# A nanobody against a DUF1492 domain-containing protein

The starting design was a nanobody set against a largely helical surface of a DUF1492 domain-containing protein from Clostridioides mangenotii. All structures here were modeled rather than measured, so every effect on binding should be read as a prediction.

Target sequence: MAYDLEKECIQFTEEILKGYRELRLHLEKLKRIKESLKCEYITQGISYDSEKVSPTNKISKKVEDEVIKTITKIEELETEIEEESSLIREIDIVINNLSPIHREIIEYKYIKKLSWNEIIDKTCYSERSLRNKKNEAVRCIAIALFGLNVFKEEKNNLFNLIENNCR

Starting nanobody sequence: QVQLQESGGGLEQPGGSLRLSCATSGVFRRLLLFGWYRQAPGKQRELVATFFALGYTNYADFVEGRFTISRDNAKNTVYLQMNGLRPEDTAVYYCHALATTEGGGDGEEYWGQGTQVTVSS

Folding the sequences together gives this model.
Amino acid sequence: MAYDLEKECIQFTEEILKGYRELRLHLEKLKRIKESLKCEYITQGISYDSEKVSPTNKISKKVEDEVIKTITKIEELETEIEEESSLIREIDIVINNLSPIHREIIEYKYIKKLSWNEIIDKTCYSERSLRNKKNEAVRCIAIALFGLNVFKEEKNNLFNLIENNCR
Amino acid sequence: QVQLQESGGGLEQPGGSLRLSCATSGVFRRLLLFGWYRQAPGKQRELVATFFALGYTNYADFVEGRFTISRDNAKNTVYLQMNGLRPEDTAVYYCHALATTEGGGDGEEYWGQGTQVTVSS
Repeated sequence: MAYDLEKECIQFTEEILKGYRELRLHLEKLKRIKESLKCEYITQGISYDSEKVSPTNKISKKVEDEVIKTITKIEELETEIEEESSLIREIDIVINNLSPIHREIIEYKYIKKLSWNEIIDKTCYSERSLRNKKNEAVRCIAIALFGLNVFKEEKNNLFNLIENNCR
Repeated sequence: QVQLQESGGGLEQPGGSLRLSCATSGVFRRLLLFGWYRQAPGKQRELVATFFALGYTNYADFVEGRFTISRDNAKNTVYLQMNGLRPEDTAVYYCHALATTEGGGDGEEYWGQGTQVTVSS
């Protein structure tokens, strides 16, 4: 397979869309785990305050290490949640700005995972028309995820418009 | 002013292993995509493996589960673990990144200079 960054970015975009529902479910799971760890942290904080009045440094250091471990887990989880939330947010912005037919095709093909025959029956468009519209929508999403520099045709068209207006 | 530098190439026997590393000088604001490509003499540069966020990866068919791409965020280093090496894996291997740096904007491509991997026949 020859080097083709545009094709790779399109492929990753399709993979993300195919797994979009699972990604949202995983994000909600991470948020629940974070809330559970916050409750554990509060409980450890109460225990830590009690251990702090203890006369032995070993007990105090052991409880302190457990609190630090829990804080570290929470911070790691917050980073993961932000990464997944950011990706979902960018995809949602693009999908919400697609035309109704492009958004409907993305939903049918990747979210509901319908076959092309099922989509043809629901929309009364030809398979060729649906595939073209799907490709257009996926490209819009991929541009938002990876940037315009990857998509040279679209970048060149924008450059030509700007240059013509300056004349 | 970010630069990529590959290391870990060399001569190996069939069935052997190598671990390629790609160090970055400077700091990416966002790493959008990174990957490994290879080019044998007289052939086009071809995908070996790419990594996208959240563990999304793509491997060329010829990899057949033998190679693993990974990233160490703490060291700002990316890796290609190559196992079960074959003579046809002989090529120059290039590290590639699509990333943004300070100042914002769309992602730009960065390439290393390459590291030679040779597997004896």

Residues are numbered sequentially along each chain, without an antibody numbering scheme. The binder's CDR2 loop lay over a hydrophobic patch, with Phe52 against the target's Phe12, Ile16 and Phe146, and Leu54 against its Leu23 and Glu84. From CDR1, Leu32 met the target's Phe146 and Leu33 its Phe12. CDR3 ran along target residues 146 to 150, while the framework held the target's N-terminal loop around Tyr3.

A script chose the substitutions. Each step was made on the best design so far, called the reference, and compared with it.

## The CDR3 edge and the surface around target Phe12

The first step changed glutamate 108 to tyrosine, and recognition of the target was predicted to deteriorate. Glu108, in CDR3, had only grazed the target's Asn149, and the tyrosine did no more. The ring found no new partner, but the contacts did not explain the loss. The starting design remained the reference.

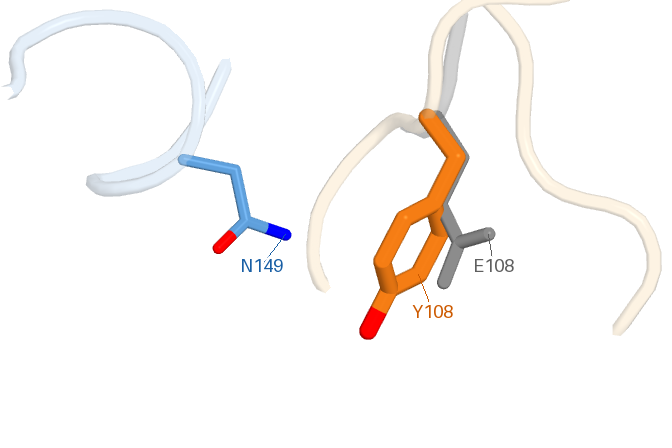
Glutamate 108 to tyrosine near target Asn149, with the old binder laid onto the new pose, the old side chain in gray, the new one in orange and target residues in blue. Dashes in these pictures mark polar contacts in a single prediction; the text goes by what most predictions agree on, which may be fewer bonds.

Next came tyrosine 56 to histidine, in CDR2: a probable impairment. Tyr56 had spread across the target's Phe12, Glu15 and Ile16, whereas the smaller, more polar histidine reached only Phe12. The binder's Glu109 and Trp111 also lost their contacts with target Tyr3, although Arg30, Leu47 and Phe52 made new ones. Reduced cover of the hydrophobic patch may have contributed, and the substitution was dropped.

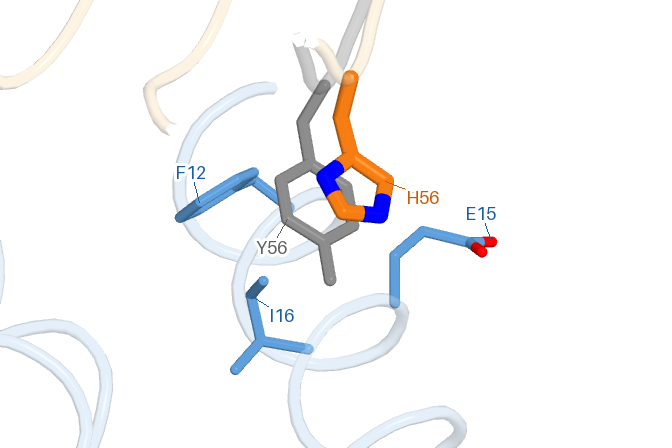
Tyrosine 56 to histidine, with target Phe12, Glu15 and Ile16.

The variant with leucine 33 to phenylalanine was predicted to bind less avidly than the reference. Leu33, in CDR1, had rested against the target's Phe12, but the phenylalanine met Leu5 instead. The binder's His96 lost that same Leu5, Glu109 lost its hydrogen bond to target Tyr3, and Phe52 gained target Glu8 and Cys9. The bulkier ring seemed to rearrange the packing without improving it, so leucine stayed.

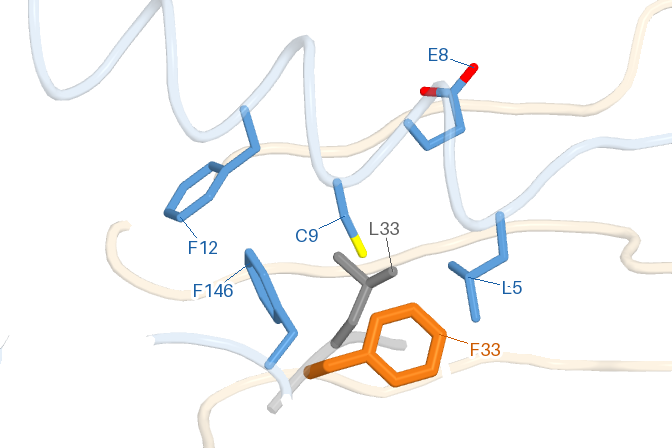
Leucine 33 to phenylalanine, with target Leu5, Glu8, Cys9, Phe12 and Phe146.

With tyrosine 56 to asparagine, the modeled hold on the target loosened greatly. The variant could not be placed reliably, leaving no new contacts to inspect. A short polar amide is a poor substitute for a ring lying over the target's Phe12 and Ile16, which may account for the result. Tyrosine was retained.

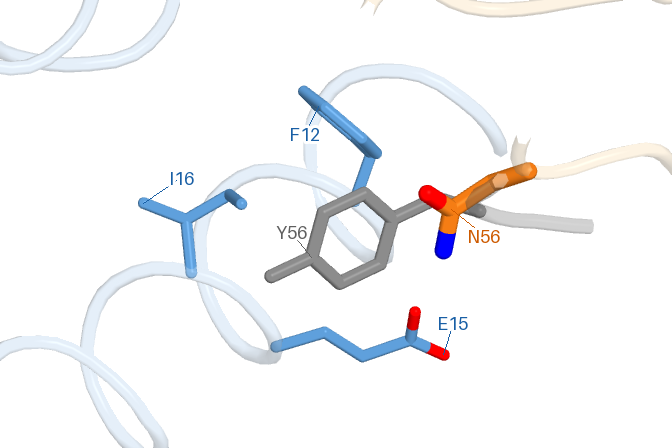
Tyrosine 56 to asparagine, with target Phe12, Glu15 and Ile16.

With asparagine 58 to serine in place, predicted binding rose. Asn58, in CDR2, had hydrogen-bonded to the target's Gln11 and leaned on Phe12, and serine traded these contacts for a hydrogen bond to Glu8. The binder's Phe52 gained target Glu8 and Cys9, while Leu47 lost Glu8, and His96 and Glu109 lost Leu5. A small hydroxyl is a good donor for a carboxylate, and this pairing may have seated the loop better against the helix. The variant became the reference.

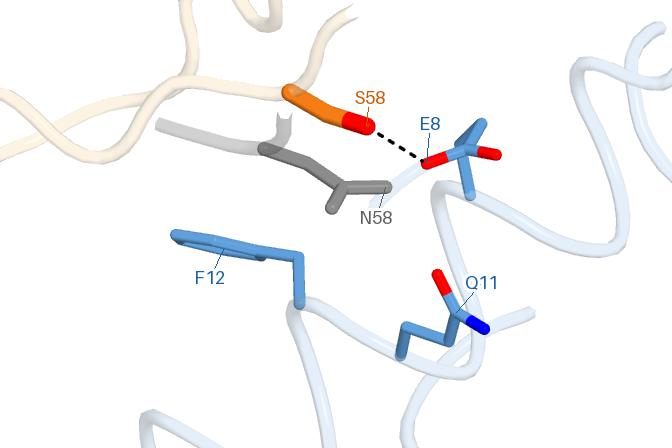
Asparagine 58 to serine, with target Glu8, Gln11 and Phe12.

## CDR3 along target Asn149 and the center of CDR2

When glutamate 109 to histidine was introduced, recognition was expected to improve. In the reference, Glu109 formed a salt bridge with the target's Lys152. Histidine instead lay against Asn149 and hydrogen-bonded to its backbone, while the binder's Tyr56 slipped off target Ile16. Exposed salt bridges often contribute little because water competes for both charges, so a close fit to the target's Asn149 may have been worth more. His109 was carried forward.

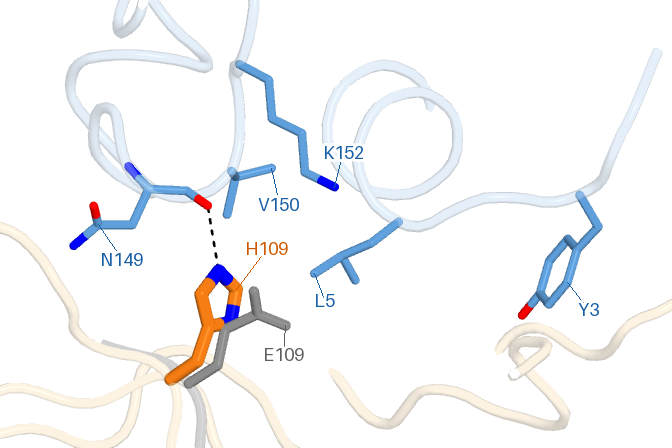
Glutamate 109 to histidine, with target Tyr3, Leu5, Asn149, Val150 and Lys152.

The following step paired phenylalanine 52 to tyrosine with histidine 109 to tyrosine: probably a severe impairment. No dependable model of the complex emerged. Phe52 had nestled among the target's Glu8, Cys9, Phe12 and Phe146, where an added hydroxyl might be hard to accommodate. Tyrosine at 109 might equally have spoiled the fit against target Asn149. The effects could not be separated, and neither substitution was kept.

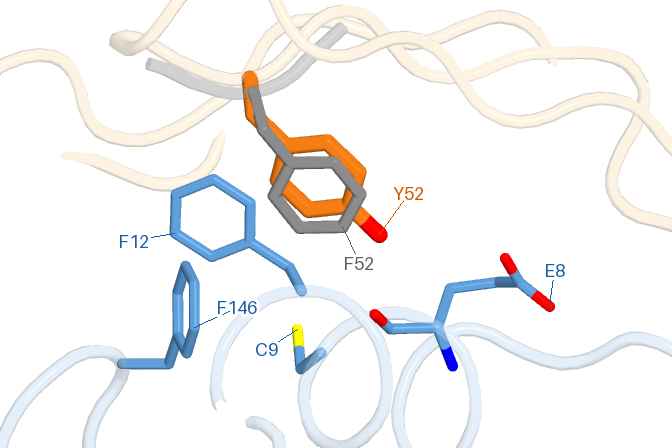
Phenylalanine 52 to tyrosine, laid onto the earlier design's pose, with target Glu8, Cys9, Phe12 and Phe146.

The glycine 107 to threonine variant was predicted to bind about as well as the reference. Gly107, in CDR3, had used its backbone to hydrogen-bond to the target's Asn149. Threonine preserved that bond and added one to the backbone of Phe146. The position evidently had room for a side chain, but a new hydrogen bond may only repay the cost of displacing water. The reference was unchanged.

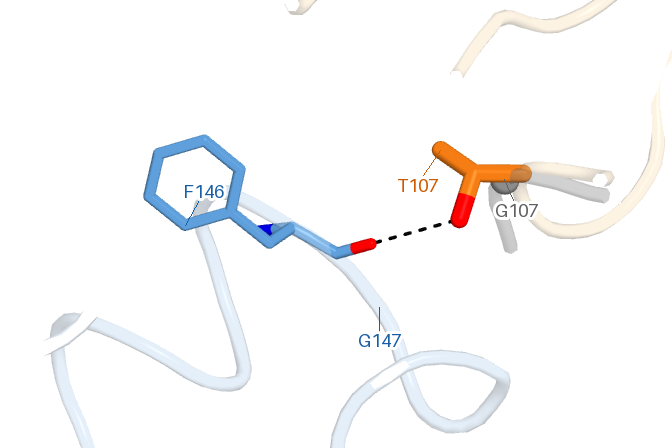
Glycine 107 to threonine, with target Phe146 and Gly147.

With phenylalanine 52 to leucine and histidine 109 to tyrosine together, the computed hold loosened sharply. Again the binder found no trustworthy position. Leucine would offer less surface than Phe52 to the target's Phe12 and Phe146. However, both double variants contained Tyr109, which alone might have caused both losses by disturbing the contact with target Asn149. The pair was discarded.

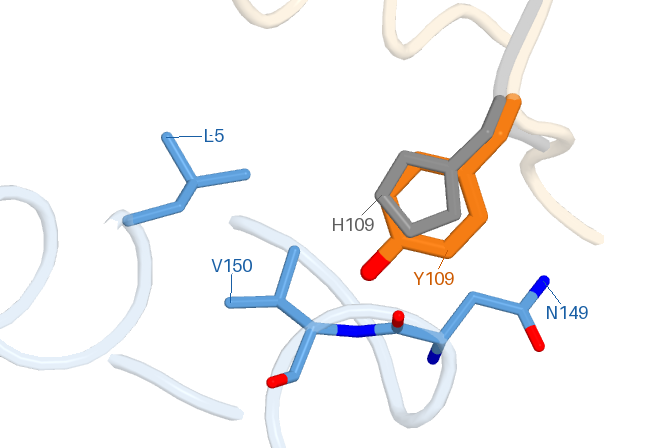
Histidine 109 to tyrosine, laid onto the earlier design's pose, with target Leu5, Asn149 and Val150.

With alanine 53 to proline and glycine 107 to serine in place, predicted binding rose. Ala53, in CDR2, had touched the target's Glu83, whereas proline settled against the hydrophobic Phe12 and Leu87, and the binder's Tyr56 regained target Ile16. Ser107 kept the backbone bond to target Asn149 and added a bond to the backbone of Phe146.

Proline offers a nonpolar ring and can stiffen a loop. Since threonine had made the same bonds at 107 without benefit, proline was a plausible source of the gain, but neither substitution was tested alone. Both entered the reference.

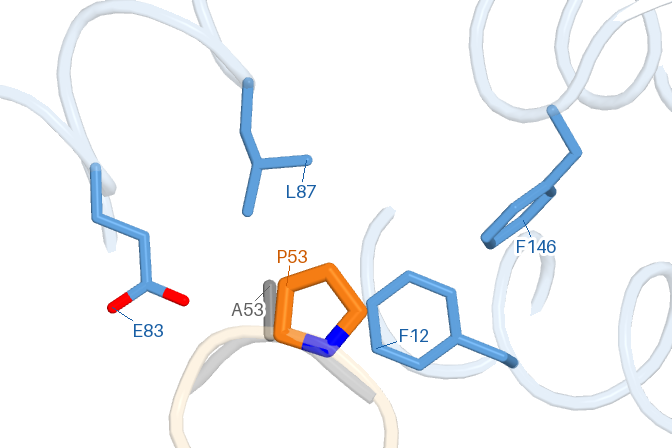
Alanine 53 to proline, with target Phe12, Glu83, Leu87 and Phe146.

## The rim of the interface

When tyrosine 59 to histidine was made, recognition was predicted to continue essentially unaltered. Tyr59, at the end of CDR2, had only brushed the target's Tyr3, and histidine made no lasting contact. There was apparently little to lose here, and the reference stood.

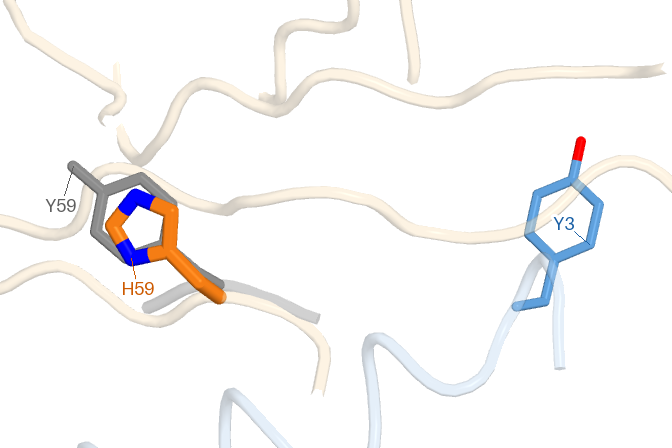
Tyrosine 59 to histidine, with target Tyr3.

Tyrosine 59 to phenylalanine followed: probably no real difference. In place of the faint contact with target Tyr3, residue 59 formed a hydrogen bond to it through the binder's backbone. The tyrosine hydroxyl therefore seemed dispensable, and the substitution was not adopted.

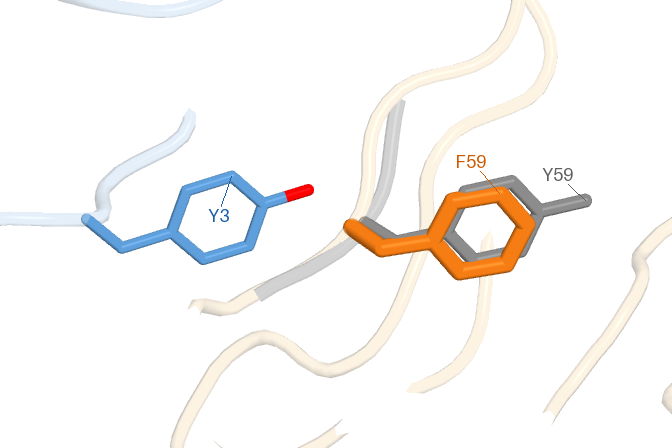
Tyrosine 59 to phenylalanine, with target Tyr3.

The histidine 109 to glutamine variant was expected to bind about as avidly as the reference. Glutamine preserved the hydrogen bond to the backbone of target Asn149 but lost the packing against that residue, and the binder's Leu54 lost target Leu23. This suggested that the hydrogen bond, which either side chain can supply, mattered more than the ring. Histidine stayed.

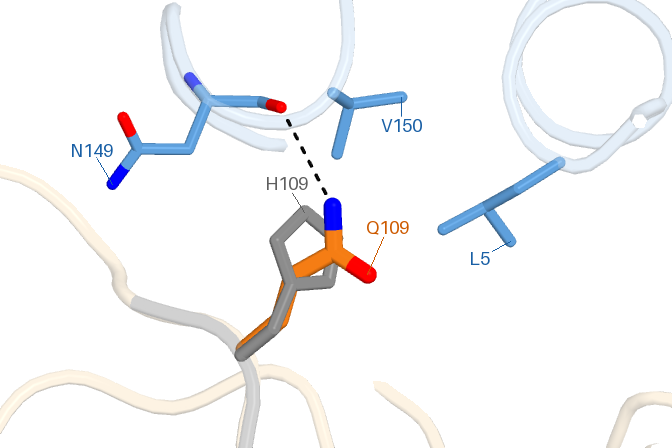
Histidine 109 to glutamine, with target Leu5, Asn149 and Val150.

With tyrosine 56 to threonine, the modeled hold was essentially unchanged. Tyr56 now lay on the target's Phe12 and Ile16, and threonine kept only Phe12. Histidine had likewise kept only Phe12 and fared worse, so coverage alone could not explain this position. Threonine's branched, partly nonpolar shape may have suited it better, or the intervening substitutions may have reduced the need for tyrosine. The reference was retained.

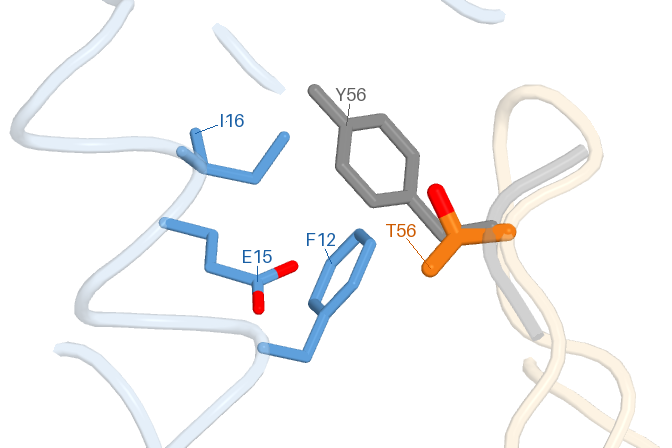
Tyrosine 56 to threonine, with target Phe12, Glu15 and Ile16.

With tyrosine 59 to isoleucine in place, computed binding stayed level. Like phenylalanine, isoleucine replaced the glancing contact with a hydrogen bond from its backbone to target Tyr3. An aromatic side chain thus appeared unnecessary at 59, and the variant was set aside.

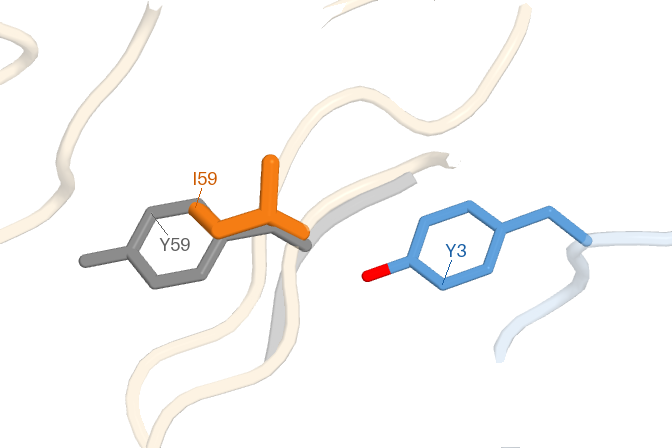
Tyrosine 59 to isoleucine, with target Tyr3.

When tyrosine 56 to valine was combined with tyrosine 59 to lysine, recognition was predicted to remain much the same. Valine, similar in shape to threonine, kept the target's Phe12 and gave up Ile16. Lysine lost the faint contact with target Tyr3 and found no stable partner. The result agreed with the tolerance already seen at both positions in this reference, and neither substitution was kept.

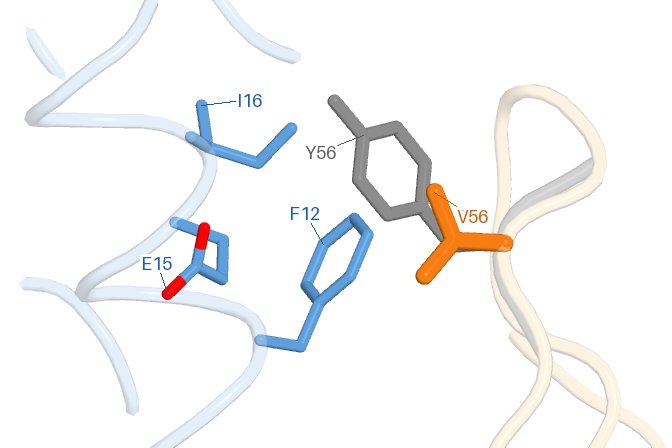
Tyrosine 56 to valine, with target Phe12, Glu15 and Ile16.

Arginine 29 to phenylalanine was made in CDR1: probably a neutral exchange. Neither side chain engaged the target consistently, so the new hydrophobic ring had nothing there to cover. The binder's neighboring Arg30 came close to the like-charged target Arg89, without an evident net penalty. The reference stood.

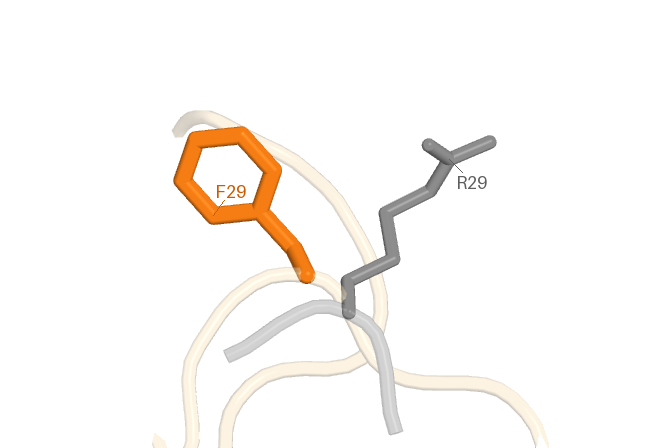
Arginine 29 to phenylalanine, with no target residue near enough to be drawn.

## The interface as a whole

The best design carried alanine 53 to proline, asparagine 58 to serine, glycine 107 to serine and glutamate 109 to histidine. It was predicted to bind far better than the starting design, and its interface was modeled with confidence.

Final nanobody sequence: QVQLQESGGGLEQPGGSLRLSCATSGVFRRLLLFGWYRQAPGKQRELVATFFPLGYTSYADFVEGRFTISRDNAKNTVYLQMNGLRPEDTAVYYCHALATTEGGGDSEHYWGQGTQVTVSS

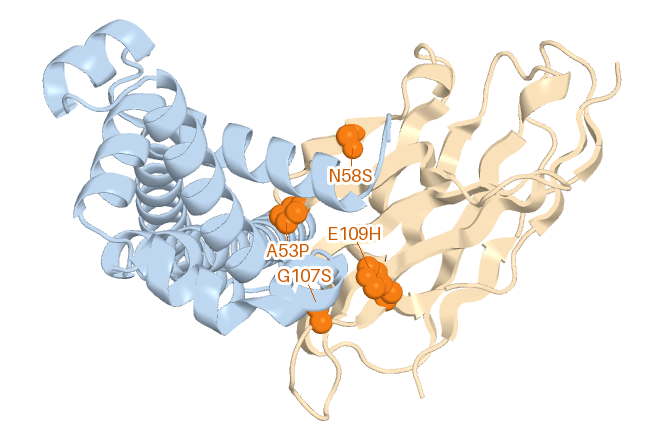
The whole final complex, with the target in pale blue, the binder in pale orange and the side chains that differ from the start as orange spheres.

The predictions favored nonpolar cover for the target's Phe12, Leu87 and Phe146. The binder's Phe52 sat at the center, supported by Leu32, Leu33, Pro53, Leu54 and Leu98, although its individual contribution was never isolated. Position 56 accepted tyrosine or, in the improved design, threonine or valine against target Phe12.

Around this core, the models favored well-placed, uncharged hydrogen-bonding side chains: serine at binder position 58 for target Glu8, and histidine or glutamine at 109 for the backbone of target Asn149. Serine at 107 fitted beside the backbone of target Phe146, while positions 29 and 59 offered little leverage.

The predictions argued against phenylalanine at 33, tyrosine at 108, and histidine or asparagine at 56, all tested in the starting design. They argued strongly against replacing Phe52 with tyrosine or leucine while also placing tyrosine at 109.